Scientist: The target is an RNA-binding protein from Bacteroidales, possibly just one domain of it: MRPIRVFLLKGKESMIDHVKSIQELGCAYWKKARNKNLNVGDICYLYLIGKGHYQVRYRLEVVDTSCVRLDSSCWITPFIADNDCYKLIPTYSMYDGNELSLDTLESIGINRHTQFKELDEKQEEYLSRFFN

The starting binder is this nanobody: QVQLVESGGGVVQPGRSLRLSCAASGFTSSDDFMGWYRQAPGKQRELVASIVGPEGLINYADSVKGRFTISRDNSKNTMYLQMNSLKPEDTAVYYCAKRDSKFVRGSWLYWGQGTQVTVSS

How does it sit on the target?

Colleague: All the structures and binding effects here are computed, not measured. Numbering is sequential along each chain, with no antibody scheme.

The binder's CDR3 lies along the target's N-terminal segment. Its Gly106 and Ser107 form backbone hydrogen bonds with target Ile4, and its Trp108 covers target Met1, Arg2 and Pro3. Binder Val104 rests on target Ile4 and Ile43, and binder Arg99 forms a salt bridge with target Glu61. CDR2 meets the target from Ile89 to Ser93, while CDR1 and the framework add contacts around target Val63.

Scientist: With that as the working design, what does V104D+R105H+L109N do in CDR3?

Colleague: It is predicted to be very harmful. No reliable pose emerges, so only the old contacts offer clues. Aspartate puts a charge where valine meets the target's isoleucines, histidine shortens an arginine that hydrogen-bonds to the backbone of target Leu119, and asparagine replaces a leucine lying against target Val40. Any of these could contribute.

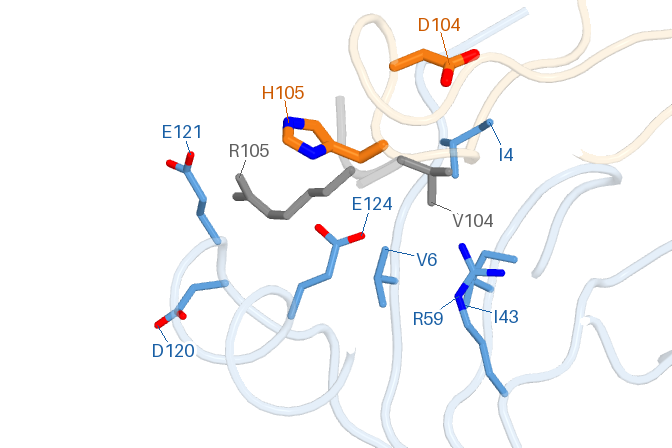
R105H and V104D overlaid on the earlier pose near target Ile4, Ile43 and Asp120, with old side chains gray, new ones orange and target residues blue. The close-ups each come from a single predicted structure, whose polar contacts are dashed; the description keeps to bonds found in a majority of the models.

Scientist: What about S50R in CDR2?

Colleague: This substitution is expected to reduce affinity sharply. Binder Ser50 only grazes target Ile89, and with arginine the nanobody cannot be placed with confidence. A long, charged side chain probably fits poorly beside that hydrophobic residue.

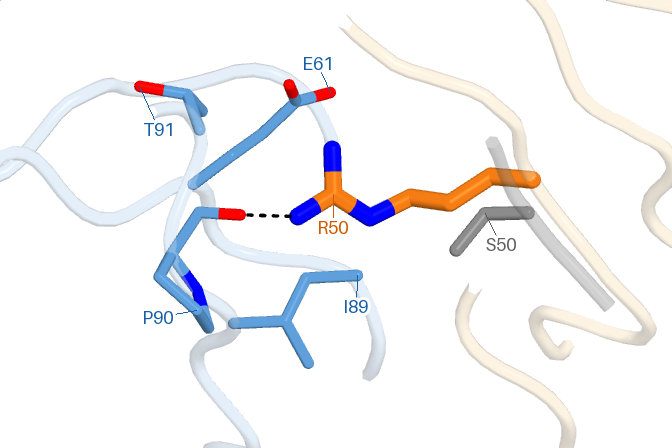
S50R beside target Glu61, Ile89, Pro90 and Thr91.

Scientist: And P54T+F103Y+V104D, across CDR2 and CDR3?

Colleague: That variant is expected to be a much weaker binder, and its pose is uncertain. In the working design, Pro54 touches target Tyr92 and Phe103 touches target Glu125. Aspartate again replaces the hydrophobic binder Val104, which makes it a suspect, though this trial does not isolate it.

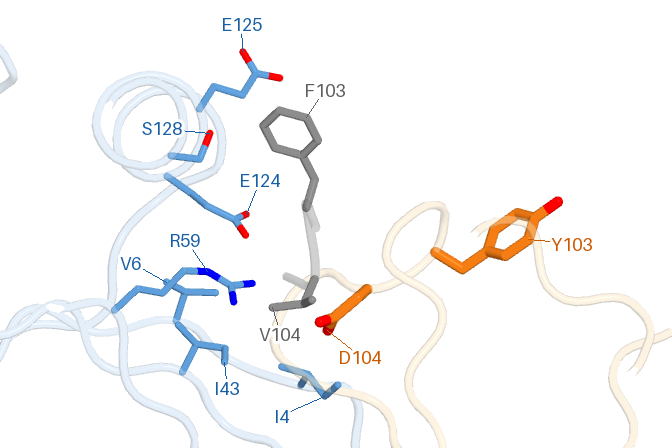
V104D and F103Y overlaid on the earlier pose near target Ile4, Ile43 and Glu125.

Scientist: How does W108Y in CDR3 fare?

Colleague: It is predicted to be helpful, and it enters the working design. Tyrosine covers target Met1, Arg2 and Pro3 just as tryptophan does. The smaller, more polar ring may suit this chain end better, but the unchanged contacts do not explain the gain.

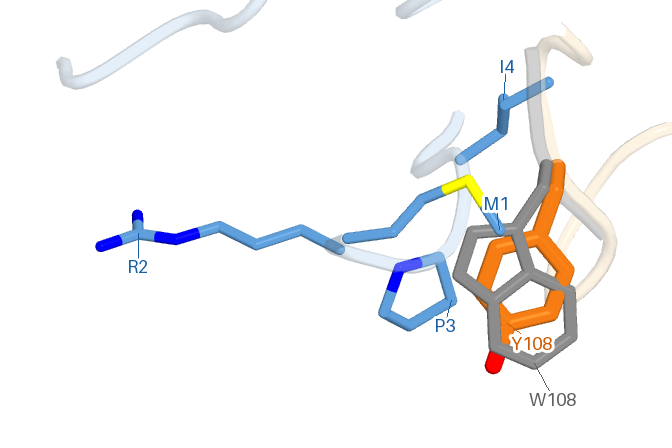
W108Y with target Met1, Arg2, Pro3 and Ile4.

Scientist: What happens with G106W in the same loop?

Colleague: A large loss of affinity is expected. Binder Gly106 pairs its backbone with that of target Ile4, whereas the tryptophan variant has no dependable pose. Glycine allows a close approach and unusual backbone angles, and a bulky residue could prevent either.

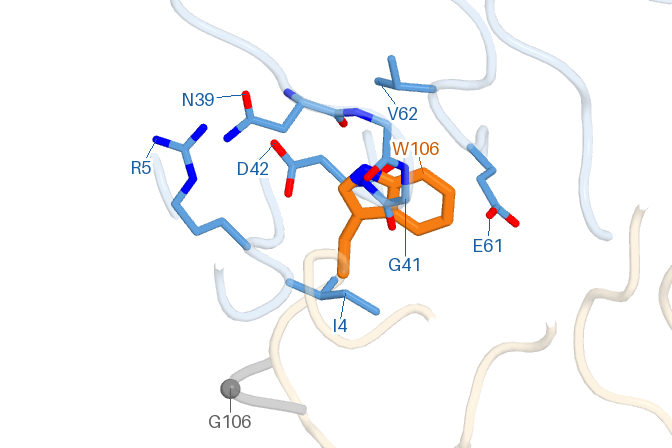
G106W overlaid on the earlier pose near target Ile4, Val40 and Gly41.

Scientist: What about E55R+S107A, in CDR2 and CDR3?

Colleague: The pair is predicted to be harmless but no improvement, so the working design stays. Binder residue 55 trades a hydrogen bond with target Ser93 for one with the backbone of target Asn132. Binder Ala107 keeps the bond to target Ile4, which needs only its main chain. Elsewhere, binder Asp32 gains a salt bridge to target Arg59, and binder Leu109 leaves target Val40.

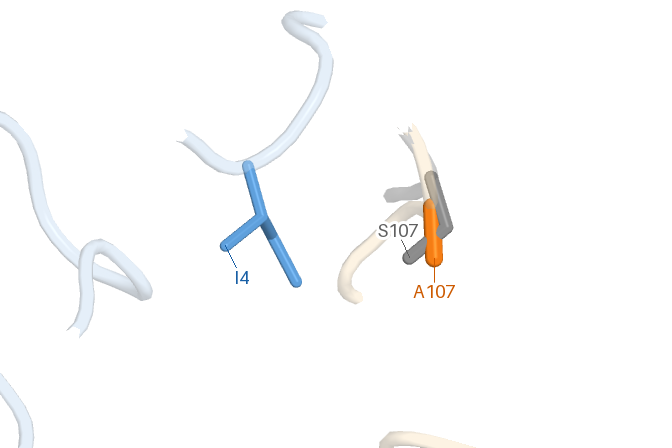
S107A next to target Ile4.

Scientist: And L57I+K102R+F103L, in those same loops?

Colleague: Together they are expected to enhance affinity, and all are carried forward. Binder Ile57 stays on target Tyr92 but gives up Pro90. Binder Arg102 keeps the lysine's hydrogen bonds with target Arg59 and Ser128, while losing the bond to Phe131 and the packing against Tyr92 and Ser128. Binder residue 103 moves along the target helix from Glu125 to Glu124. These conservative changes add little obvious contact, so the gain is unexplained.

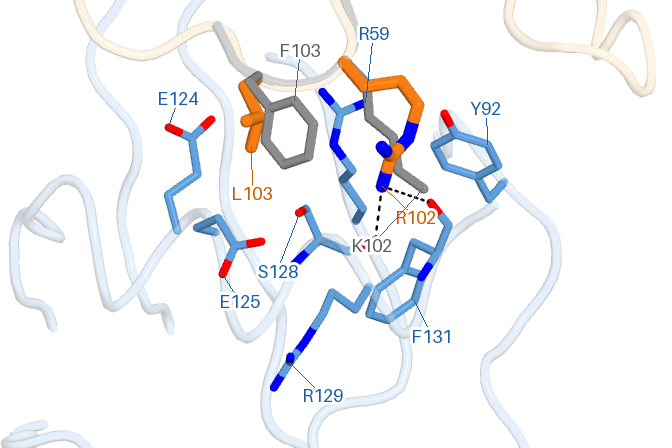
K102R and F103L near target Arg59, Glu124, Glu125 and Ser128.

Scientist: What does V104N do alone?

Colleague: It is predicted to be very harmful. Valine sits against target Ile4 and Ile43, with its backbone hydrogen-bonded to target Glu124. Asparagine loses all that and merely brushes Glu124, and new packing by binder Phe33 and Arg99 does not compensate. Since the sizes are similar, the likely lesson is that this patch needs a nonpolar partner.

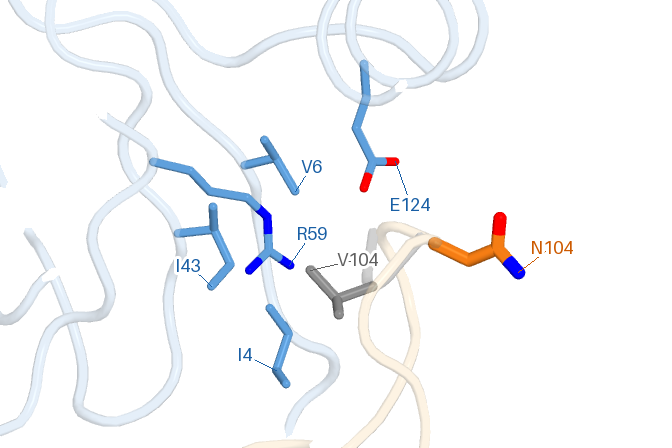
V104N with target Ile4, Ile43 and Glu124.

Scientist: How about V52L in CDR2?

Colleague: Leucine is expected to make a far weaker binder. Binder Val52 rests against target Thr91, and the variant finds no convincing pose. Both side chains are hydrophobic, so the extra length or different branching is the probable trouble.

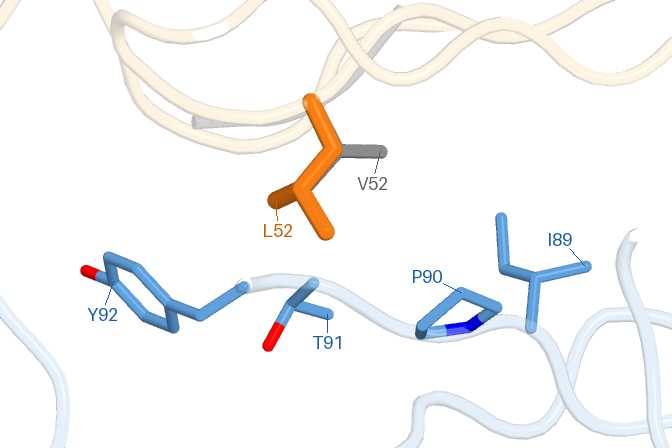
V52L overlaid on the earlier pose near target Ile89, Thr91 and Tyr92.

Scientist: What comes of R105L+Y108P in CDR3?

Colleague: The combination is expected to reduce affinity greatly. Binder Leu105 touches target Glu121 but loses the arginine's contacts with target Leu119, Asp120 and Glu124. Binder Pro108 has no lasting target contact, leaving the N-terminus without its aromatic cover. The whole pose shifts, and framework Tyr37 of the binder lets go of target Val40 and Val63.

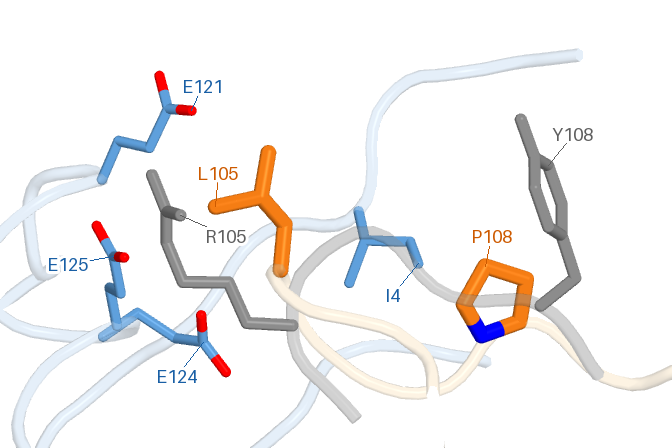
R105L and Y108P near target Ile4, Glu121 and Glu124, with the old binder overlaid on the new pose.

Scientist: And V52S+G56N in CDR2?

Colleague: This pair is predicted to be helpful and joins the working design. Binder Ser52 keeps valine's contact with target Thr91 and adds a hydrogen bond to its backbone. Binder Ile57 also reaches Thr91, although binder Tyr37 loses its bond to target Val63. Binder residue 56 makes no consistent contact before or after. Serine's small, polar side chain is a plausible cause, but the trial cannot separate the substitutions.

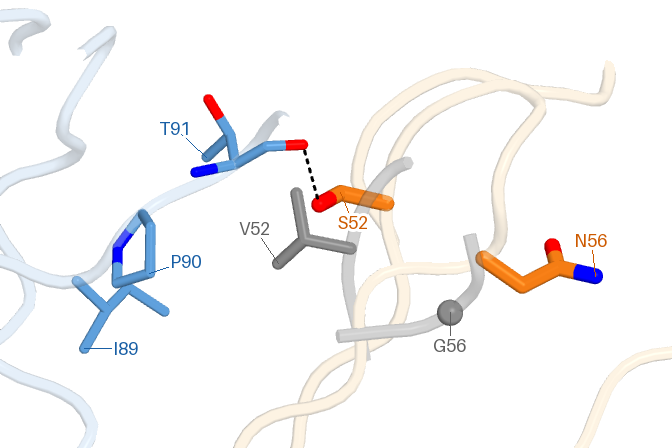
V52S and G56N beside target Ile89, Pro90 and Thr91.

Scientist: What about P54I+L103N+S107V, across CDR2 and CDR3?

Colleague: A much weaker binder is expected, with no trustworthy pose. In the working design, Pro54 lies against target Tyr92 and Asn132, Leu103 against target Glu124 and Glu125, and Ser107 along the backbone of target Ile4. Losing proline's rigidity, losing leucine's nonpolar surface or crowding the backbone pairing could each matter.

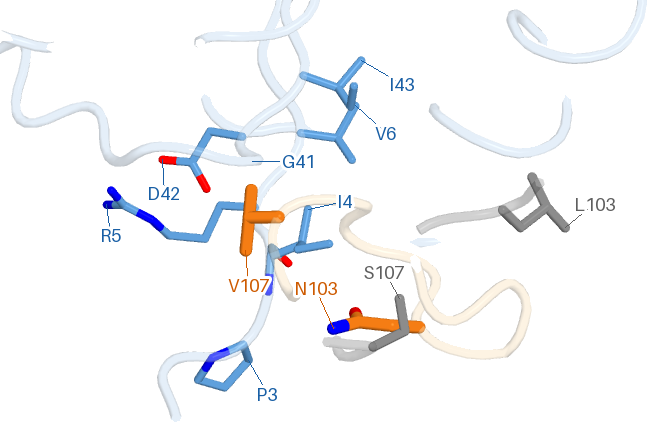
S107V and L103N overlaid on the earlier pose, with target Pro3, Ile4 and Ile43.

Scientist: How does Y108R do?

Colleague: It is predicted to be harmful. Tyrosine spans target Met1, Arg2 and Pro3, whereas arginine only skims Met1 and Ile4. Binder Ile57 also loses target Thr91, and binder Arg99 loses target Ile4. A flat ring probably suits this segment better than a flexible cation does.

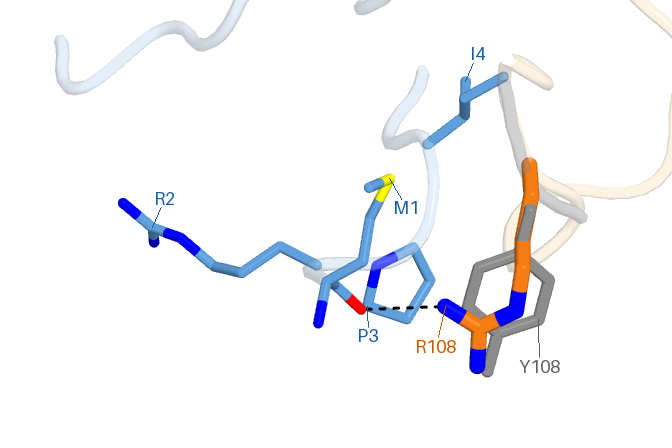
Y108R with target Met1, Arg2, Pro3 and Ile4.

Scientist: And D31S in CDR1?

Colleague: Affinity is expected to stay about the same, and the substitution is not kept. Neither aspartate nor serine engages the target steadily, which fits the indifference to charge here.

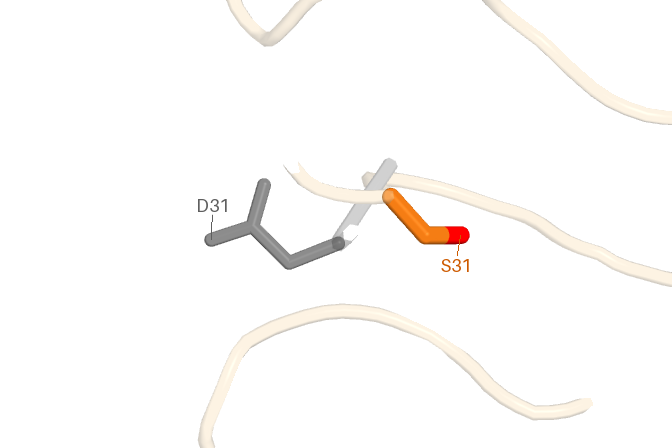
D31S, with no target residue near enough to draw.

Scientist: What does F33H+S50I+R105N do, spread over the three CDRs?

Colleague: It is expected to reduce affinity severely. Binder His33 keeps phenylalanine's contact with target Glu61 and adds a hydrogen bond, while binder Ile50 meets target Ile89 more fully than serine does. Binder Asn105 retains the bonds to target Leu119 and Glu124, shifting its packing from Asp120 to Glu121. These reasonable-looking contacts do not account for the loss.

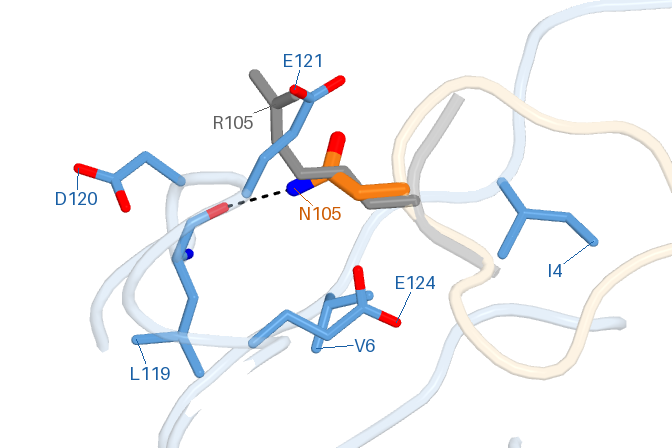
R105N near target Leu119, Asp120, Glu121 and Glu124.

Scientist: How about F33K+S50W, in CDR1 and CDR2?

Colleague: That is predicted to be very harmful. Binder residue 33 leaves target Glu61 for Thr91 and Tyr92, bringing lysine's positive charge close to target Arg59. Binder Trp50 presses against target Glu61 and Ile89, and binder Ile57 loses target Thr91. Charge repulsion and added bulk are both possible causes.

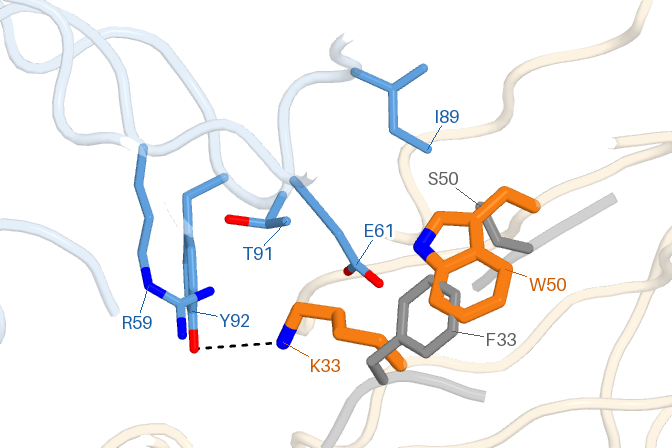
F33K and S50W among target Arg59, Glu61, Ile89 and Tyr92.

Scientist: And R102K+R105Y+Y108L in CDR3?

Colleague: The result is expected to be a far weaker binder. Binder Lys102 keeps the arginine's contacts and adds a hydrogen bond to target Asn132. However, binder Tyr105 exchanges target Leu119 and Asp120 for Glu121, and binder Leu108 holds target Met1 without Arg2 or Pro3. Binder Gly106 also loses its backbone bond to target Ile4, suggesting a looser fit along the N-terminal segment.

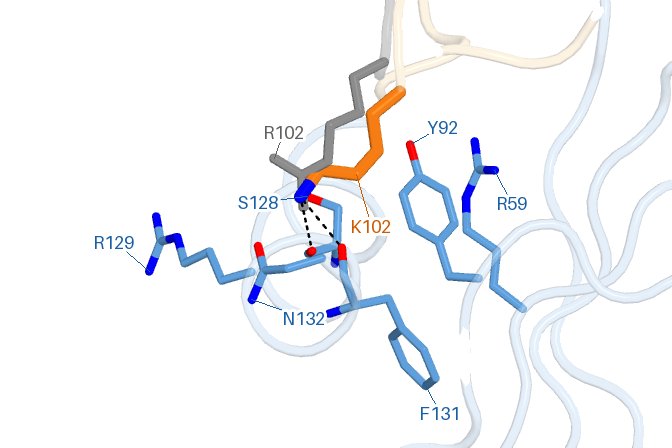
R102K near target Arg59, Tyr92, Ser128 and Asn132.

Scientist: Which design comes out best overall?

Colleague: The one carrying V52S+G56N+L57I+K102R+F103L+W108Y. It is expected to be a much stronger binder than the start, and its interface is modelled with confidence. Its sequence is: QVQLVESGGGVVQPGRSLRLSCAASGFTSSDDFMGWYRQAPGKQRELVASISGPENIINYADSVKGRFTISRDNSKNTMYLQMNSLKPEDTAVYYCAKRDSRLVRGSYLYWGQGTQVTVSS

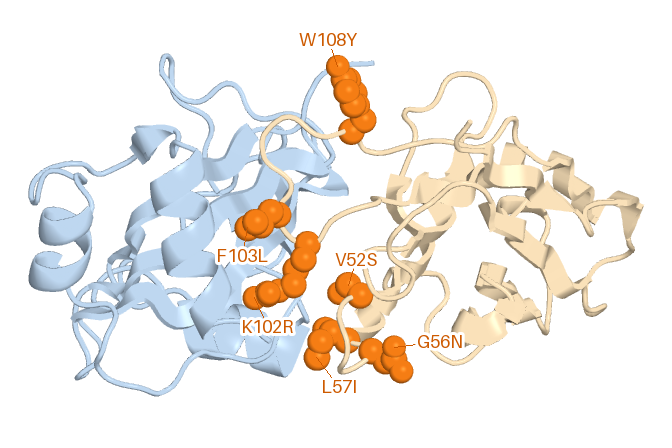
The whole final complex, with the target pale blue, the binder pale orange and side chains that differ from the start as orange spheres.

Scientist: So what does this target want from a binder?

Colleague: The predictions favor a CDR3 that lies closely along the target's N-terminal segment. Single substitutions give the clearest support to nonpolar binder Val104 against target Ile4 and Ile43, binder Gly106 for backbone pairing with Ile4, and an aromatic ring at binder position 108, preferably tyrosine, over target Met1 to Pro3.

In CDR2 they favor small residues at binder positions 50 and 52, facing target Ile89 and Thr91, with serine at 52 able to bond to the target backbone. Binder Arg105, near target Leu119, and binder Phe33, on target Glu61, look worth keeping, though neither is changed alone. The salt bridge from binder Arg99 persists but is untested.

The predictions argue against a polar or charged side chain at binder position 104, added bulk at 50, 52 or 106, and loss of the ring at 108. More tentatively, they also disfavor a new positive charge at binder position 33, beside target Arg59.